# Side-chain preferences of a minibinder against a bacterial carbonic anhydrase

The starting design is a 66-residue minibinder modelled against a largely helical surface of a bacterial carbonic anhydrase. All structures and binding effects described here come from computation, and none is an experimental measurement.

Target sequence: MSHICDAIVVCCIDFRFQKFIRDWTDKNLAGKTFDLVGYAGSTKDLDTILKQIDISVRLHRITRVVLIHHEECGAYGSESTPDRHRNDLFKAKSSILSLNPHLTVDLYYLTLSGEFISVSNP

Starting design: MEFTEETRAILLLLPGDTKPRVFFVKLDKETGKYDVYDLNNNFIGTYTEEEVKEYQRKAKKLYDAR

Structure prediction before any mutation:
Amino acid sequence: MSHICDAIVVCCIDFRFQKFIRDWTDKNLAGKTFDLVGYAGSTKDLDTILKQIDISVRLHRITRVVLIHHEECGAYGSESTPDRHRNDLFKAKSSILSLNPHLTVDLYYLTLSGEFISVSNP
Amino acid sequence: MEFTEETRAILLLLPGDTKPRVFFVKLDKETGKYDVYDLNNNFIGTYTEEEVKEYQRKAKKLYDAR
Repeated sequence: MSHICDAIVVCCIDFRFQKFIRDWTDKNLAGKTFDLVGYAGSTKDLDTILKQIDISVRLHRITRVVLIHHEECGAYGSESTPDRHRNDLFKAKSSILSLNPHLTVDLYYLTLSGEFISVSNP
Repeated sequence: MEFTEETRAILLLLPGDTKPRVFFVKLDKETGKYDVYDLNNNFIGTYTEEEVKEYQRKAKKLYDAR
């Protein structure tokens, strides 16, 4: 049996957002397989997240990374601003591509209302 | 540190390290050298362009060999 899957999805553990994320993956990754990482602050602990992504690249041959940060993240405390999340998402994307330049890296800011806002280049 | 066109994430094998790591690298336009920070934004050191290229070459060799 092949250990190949299409993507990895990285998000925060925050219980308020898990149904939104599941609904999103059901719609946007329909018919595809993916690894899932829930970690407090998502890419905030970038070294840890890079290690998880490396596992999926080497063992599962993923081609797509989906990074999700959310509004009012407890791991960020008072620093949980849209600008801080955007900056951290860009740092993560740049780091991922420095290791594996062929990956597609999609960035999202998830609001408390369940809206996935695509984070694009400045 | 804010990511701009002057800042890059680069895999480097720094002197004394046994494993390559990703660093944030920023060009200092006044000196032509690069300021290097770890993933927690701690300042590591300043290196010439030639040094950064060499450390990057060494890092890629080890990374590809794993």

Two binder strands carry Ala9, Leu11 and Val22, which between them cover target Ser94, Ser95 and Leu99. Binder Tyr63, on a helix, also touches Leu99. Target Lys91 is met by binder Met1, Phe3, Phe24 and Asn41. Two further binder loop residues extend the footprint: Leu39 rests against target Leu46 and Asp47, and Arg66 pairs with target Asp54.

Each design carries one substitution in the binder and is compared with its parent, the best design up to that point.

## The chain termini and the surface around target Lys91

F3S is predicted to destabilize the complex greatly. In the parent, Phe3 extends from the N-terminal loop to lie against target Phe90, Lys91 and Ser94, and makes a backbone hydrogen bond to Asn87. The serine design cannot be placed reliably on the target. A small hydroxyl side chain probably leaves bare the surface that the ring covers.

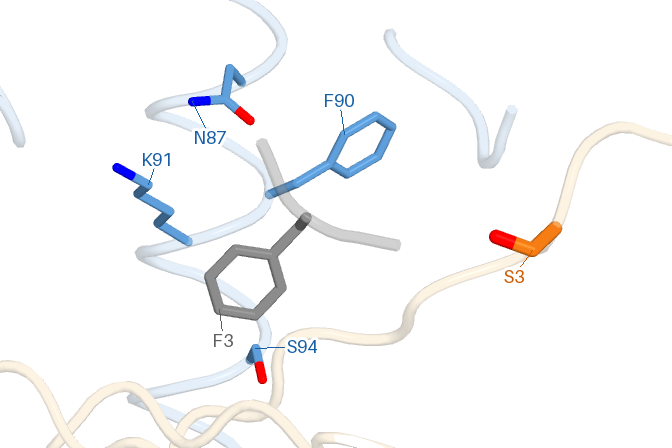
F3S overlaid on the parent's pose, with the old side chain in gray, the new one in orange and target Asn87, Phe90, Lys91 and Ser94 in blue. Throughout, dashed lines are the polar contacts of just the one model drawn; the text counts only contacts that most of the models share.

With F24K, predicted affinity is much lower. Binder Phe24, on the second strand, lies against target Lys91, whose long aliphatic stem suits an aromatic neighbour. No dependable pose emerges for the lysine design, which may suffer both from losing the ring and from bringing two positive charges together.

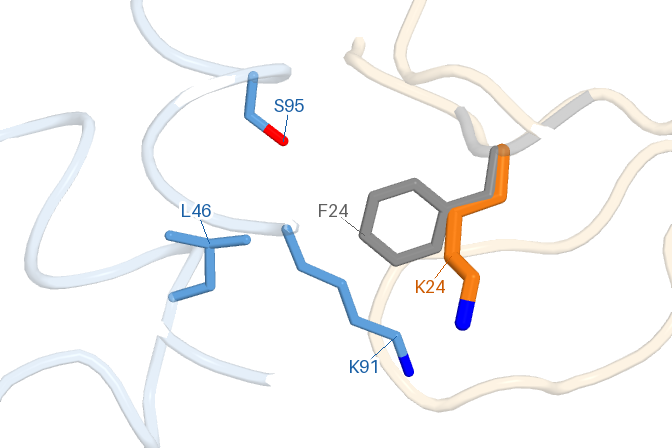
F24K overlaid on the parent's pose, beside target Leu46, Lys91 and Ser95.

R66V also lowers predicted affinity sharply. The binder's C-terminal arginine forms a salt bridge with target Asp54 and leans on target Arg58 despite their like charges. Valine has neither the charge nor the reach for that bridge, a likely cause of the loss, although its own contacts remain uncertain.

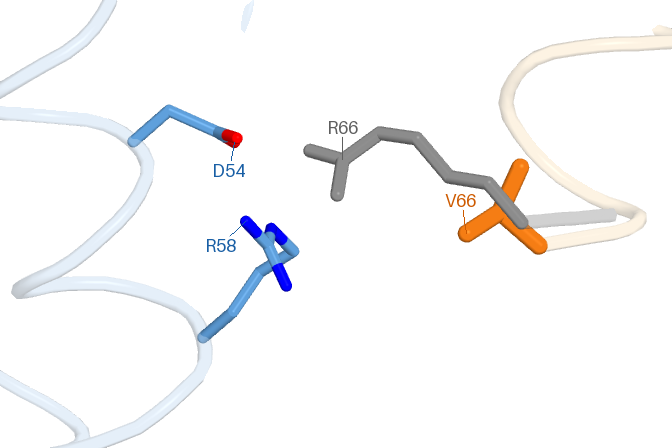
R66V superimposed on the parent's pose, with target Asp54 and Arg58.

Predicted affinity is lower for M1Q. The parent's Met1 hydrogen-bonds to target Lys91 through the backbone, something glutamine could do equally well in principle. The model does not settle on a placement for this design, so the contacts leave the decline unexplained.

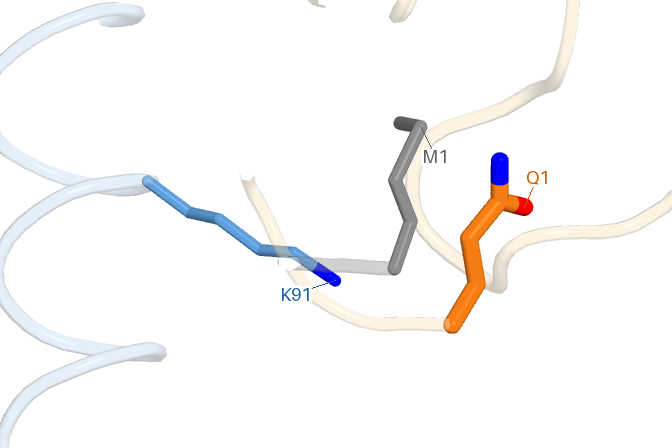
M1Q shown with target Lys91.

F3E is predicted to destabilize the complex severely. Glutamate removes the ring that covers target Phe90, Lys91 and Ser94, and no reliable arrangement results. Although a carboxylate could pair with lysine, the poor showing of both serine and glutamate suggests that this site calls for a large nonpolar group.

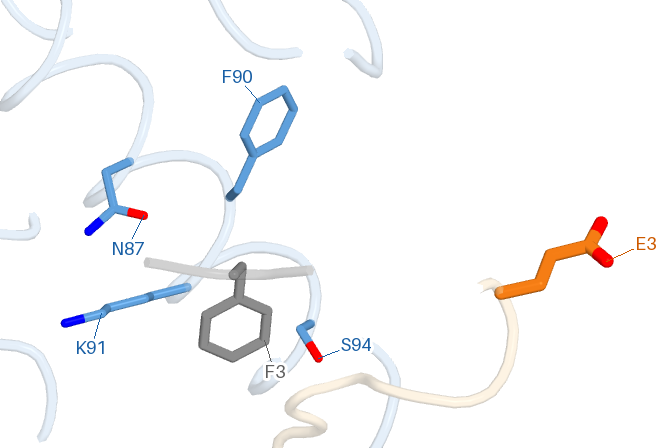
F3E laid over the parent's pose, among target Asn87, Phe90, Lys91 and Ser94.

Predicted affinity is higher for M1I, and this design becomes the parent. Ile1 makes the same backbone hydrogen bond to target Lys91 as methionine, so no new contact accounts for the gain. One possibility is that a β-branched, nonpolar residue steadies the terminus better than flexible methionine or polar glutamine.

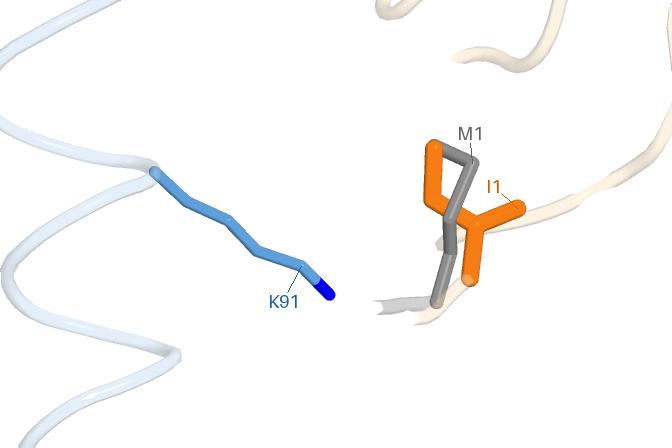
M1I shown with target Lys91.

## The strands and the loop facing target Asp47

L39V gives a much lower predicted affinity. In the parent, Leu39 reaches from a loop to target Leu46 and Asp47. Valine is similarly nonpolar but one carbon shorter, and it branches next to the backbone. It may fall short of the target or alter the loop; the pose is too uncertain to tell.

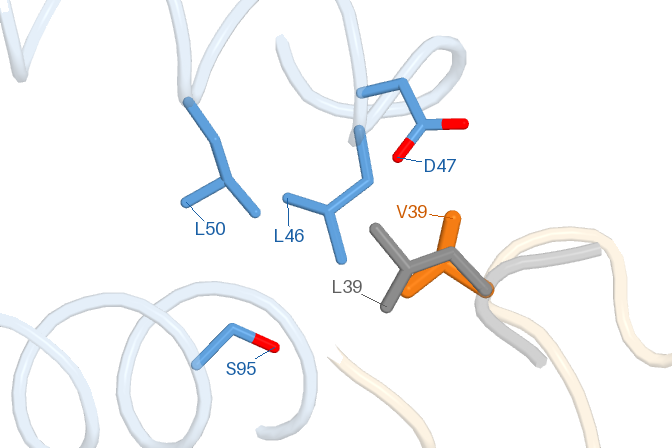
L39V near target Leu46, Asp47, Leu50 and Ser95.

V22L is predicted to destabilize the complex strongly. From the second strand, leucine touches target Ser95 and Leu99 just as valine does. Elsewhere, however, binder Ile1 loses its hydrogen bond to target Lys91, and binder Leu39 parts from target Leu46. The extra bulk may prevent the rest of the binder from seating closely.

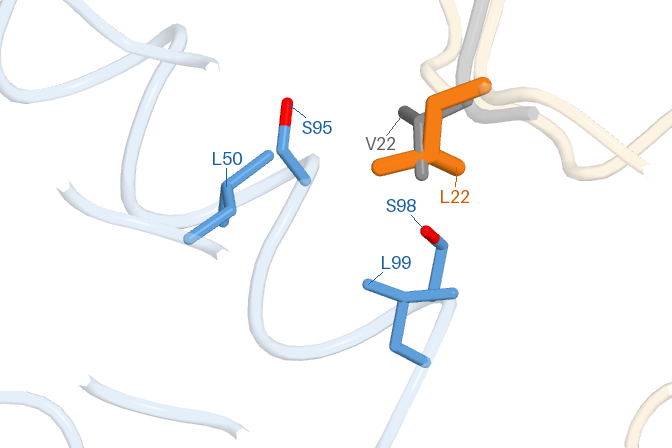
V22L with target Leu50, Ser95, Ser98 and Leu99.

For F24A, predicted affinity is far below the parent's. Alanine gives up the ring's contact with target Lys91 and finds no lasting partner, and the binder shifts. Binder Glu5 now touches target Asn121, while binder Ala9 meets Lys91 and forms a backbone-to-backbone hydrogen bond with Ser95. In exchange, binder Phe3 and Ala9 lose their packing against Ser94, and Ile1 loses its bond to Lys91. The ring therefore appears to help set the position of the whole binder.

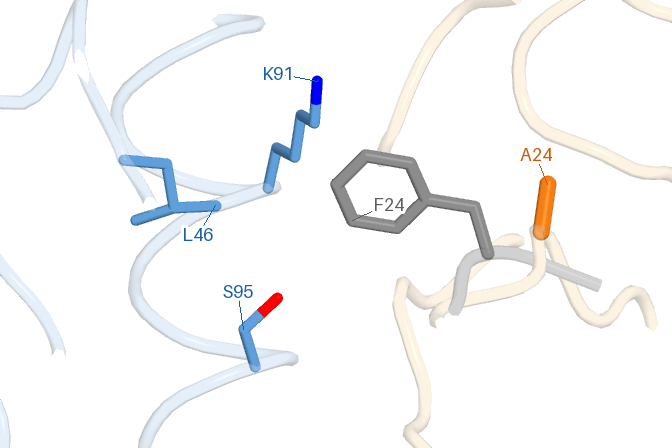
F24A beside target Leu46, Lys91 and Ser95.

## The surface around target Asp54 and Ser98

R66L brings a large drop in predicted affinity. Leucine cannot reproduce the arginine's salt bridge to target Asp54, and the design has no well-defined pose. Since valine and the larger leucine both fare badly, nonpolar bulk seems a poor replacement for a long, positive side chain, even though it removes the like charge beside target Arg58.

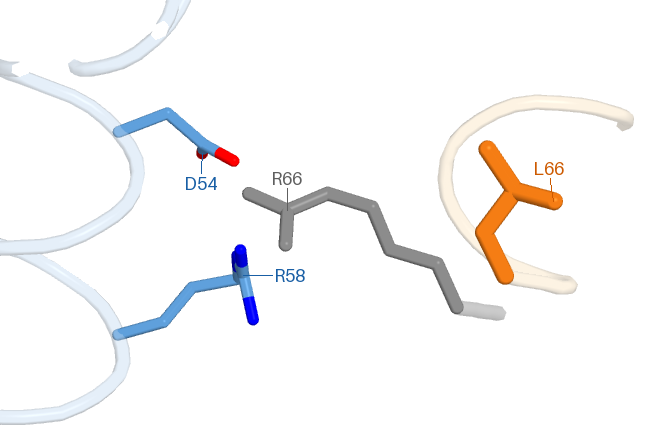
R66L with target Asp54 and Arg58.

I10N leaves predicted affinity about the same and is not carried forward. This first-strand position only grazes target Ser98, as either isoleucine or asparagine, which may explain its tolerance of a polar residue. The hydrogen bond from binder Asn41 to target Lys91 disappears without evident cost.

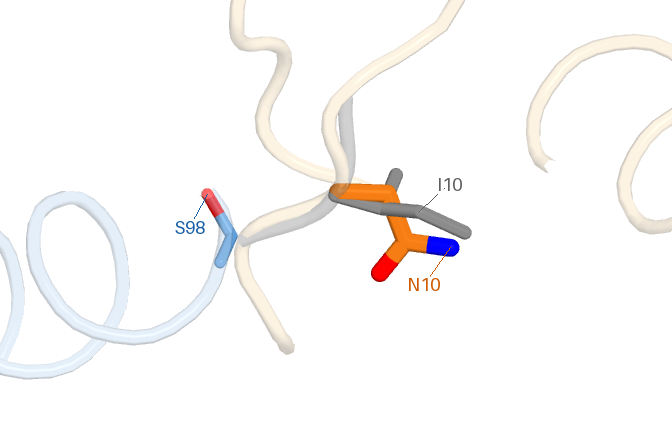
I10N next to target Ser98.

K60R is predicted to stabilize the complex, and it joins M1I in the parent. Lys60, on the binder's helix, has no persistent contact with the target, whereas arginine hydrogen-bonds to the backbone of target Ser98 and Leu99. These residues end a helix, where carbonyl oxygens are often free to accept hydrogen bonds, and the several donors of a guanidinium group plausibly suit them. The gain comes despite binder Arg66 losing its packing against target Arg58.

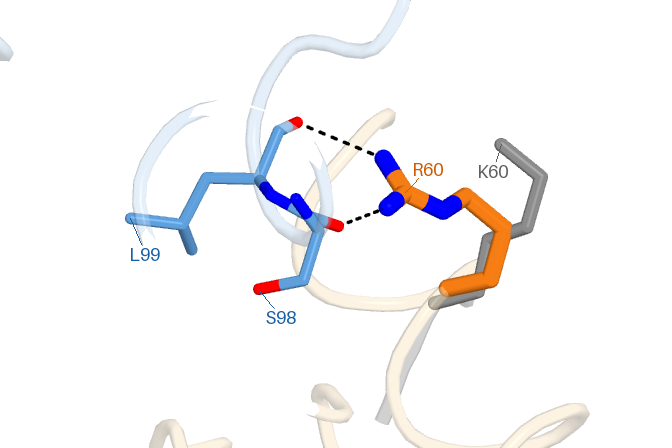
K60R with target Ser98 and Leu99.

With I10V, predicted affinity is essentially unchanged, so the parent keeps Ile10. Valine, like isoleucine, makes only glancing contact with target Ser98, although binder Ala9 loses its backbone hydrogen bond to target Ser94. Taken with I10N, this suggests that the side chain at position 10 contributes little to the interface.

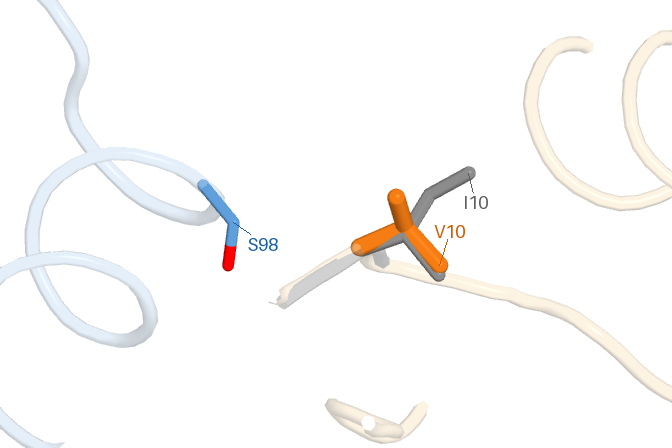
I10V next to target Ser98.

## The loops facing target Asp47, Asn87 and Lys91

L39R is predicted to destabilize the complex markedly. Leu39 rests against target Asp47 in the current parent, and arginine turns that contact into a salt bridge. At the same time, hydrogen bonds are lost from binder Ile1 and Asn41 to target Lys91, and from binder Phe3 to target Asn87. Accommodating the longer side chain apparently costs more than the ion pair returns. Together with L39V, this points to a preference for leucine's size and shape.

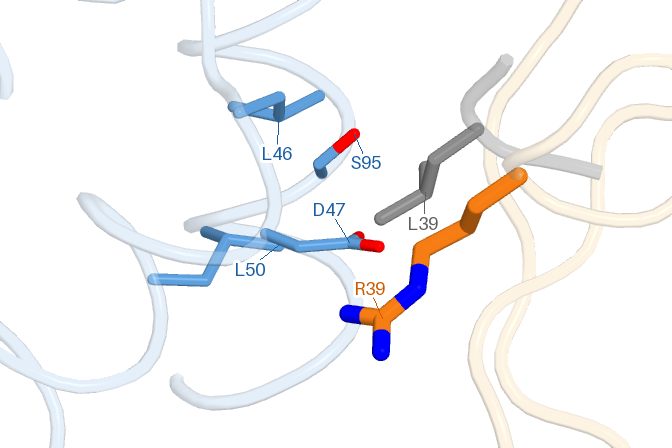
L39R near target Leu46, Asp47, Leu50 and Ser95.

N41D gives a much higher predicted affinity and is carried forward with M1I and K60R. The loop's neutral hydrogen bond to target Lys91 becomes a salt bridge. Aspartate has nearly the shape of asparagine, so it probably adds charge attraction without needing more room. The backbone hydrogen bond of binder Ile1 also moves from target Lys91 to Asn87, and binder Arg66 again lies against target Arg58.

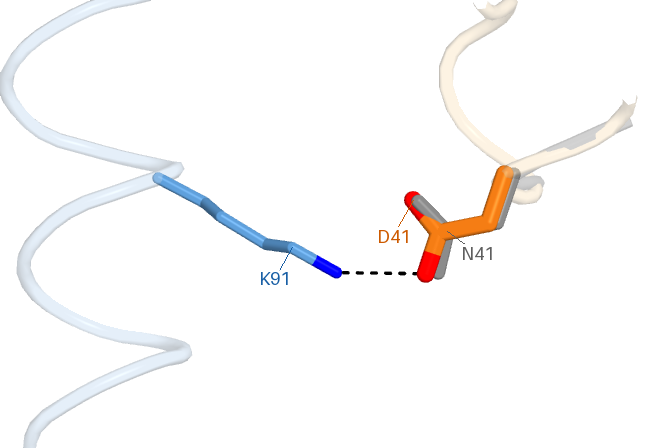
N41D shown with target Lys91.

E2K has no appreciable effect on predicted affinity, and Glu2 stays. Either residue merely brushes target Asn87 from the N-terminal loop. Indifference to a full charge reversal suggests that this side chain faces mostly solvent, even though its neighbour Phe3 sits in the interface.

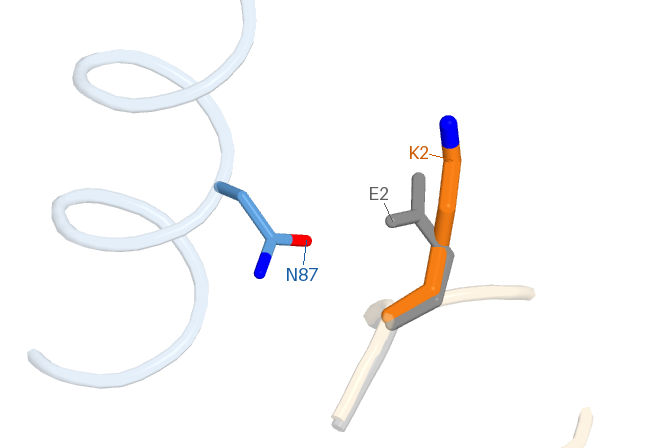
E2K next to target Asn87.

## The second strand against target Leu46 and Lys91

F24I makes predicted affinity much lower. In the current parent, Phe24 spans target Leu46 and Lys91, while isoleucine reaches only Lys91. Binder Leu39 picks up contact with Leu46 and a backbone hydrogen bond to Lys91, but these evidently do not compensate. A compact, β-branched side chain seems unable to fill the space of the flat ring.

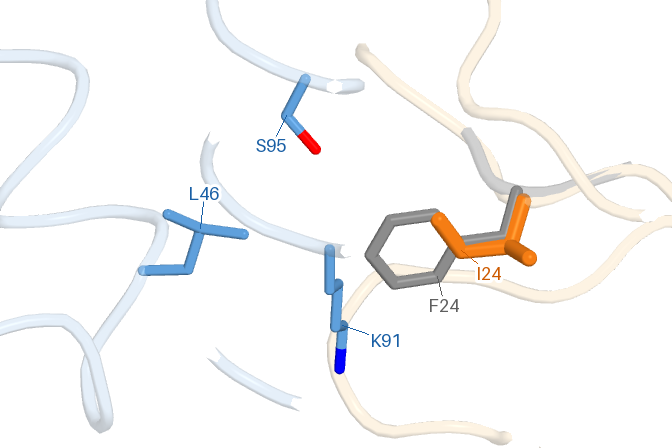
F24I beside target Leu46, Lys91 and Ser95.

F24L is predicted to destabilize the complex, though less than F24I. Leucine likewise keeps the contact with target Lys91 and loses that with Leu46, which binder Leu39 touches instead. Branching at the same carbon as phenylalanine, it may mimic the ring better than isoleucine, alanine or lysine, while still offering less surface.

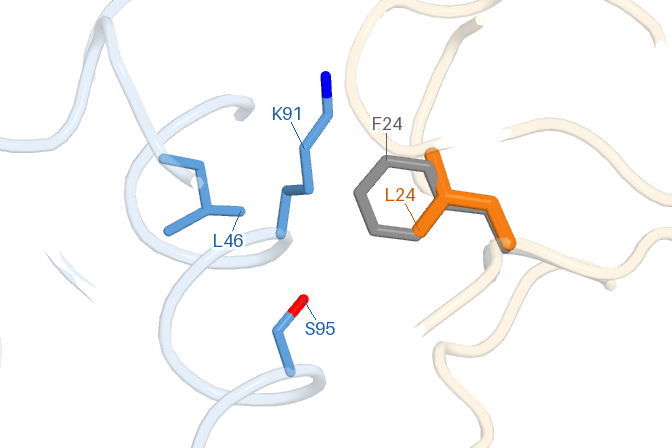
F24L beside target Leu46, Lys91 and Ser95.

## The interface as a whole

The best design combines M1I, N41D and K60R. Its predicted affinity is much higher than that of the starting design, and its interface is modelled with confidence.

Final design: IEFTEETRAILLLLPGDTKPRVFFVKLDKETGKYDVYDLNDNFIGTYTEEEVKEYQRKARKLYDAR

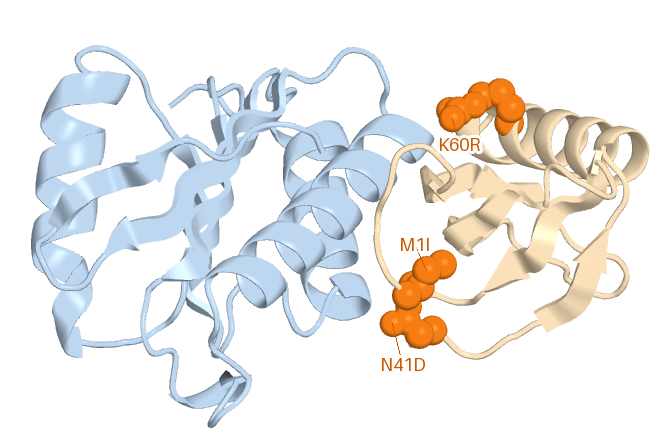
The whole final complex, with the target in pale blue, the binder in pale orange and the side chains changed by M1I, N41D and K60R as orange spheres.

The predictions favor a binder that surrounds target Lys91 with aromatic rings and a negative charge. Binder Phe3 covers target Phe90, Lys91 and Ser94, binder Phe24 spans Leu46 and Lys91, and binder Asp41 supplies the salt bridge. Valine is preferred at binder position 22, leucine at 39 and, for less clear reasons, isoleucine at 1. Arginine is favored at both 60, where it bonds to the backbone of target Ser98 and Leu99, and 66, where it pairs with target Asp54. Binder Ala9, Leu11 and Tyr63 complete the modelled interface, with Tyr63 also hydrogen-bonding to Asp54, but no substitution tests them.

The same predictions argue against smaller or charged replacements for either phenylalanine, extra bulk at 22, a shorter or longer side chain at 39, glutamine at 1 and aliphatic residues at 66. Positions 2 and 10 tolerate the substitutions examined. New polar contacts are favored where a modest change in shape brings them within reach, and disfavored where they come at the expense of several existing hydrogen bonds.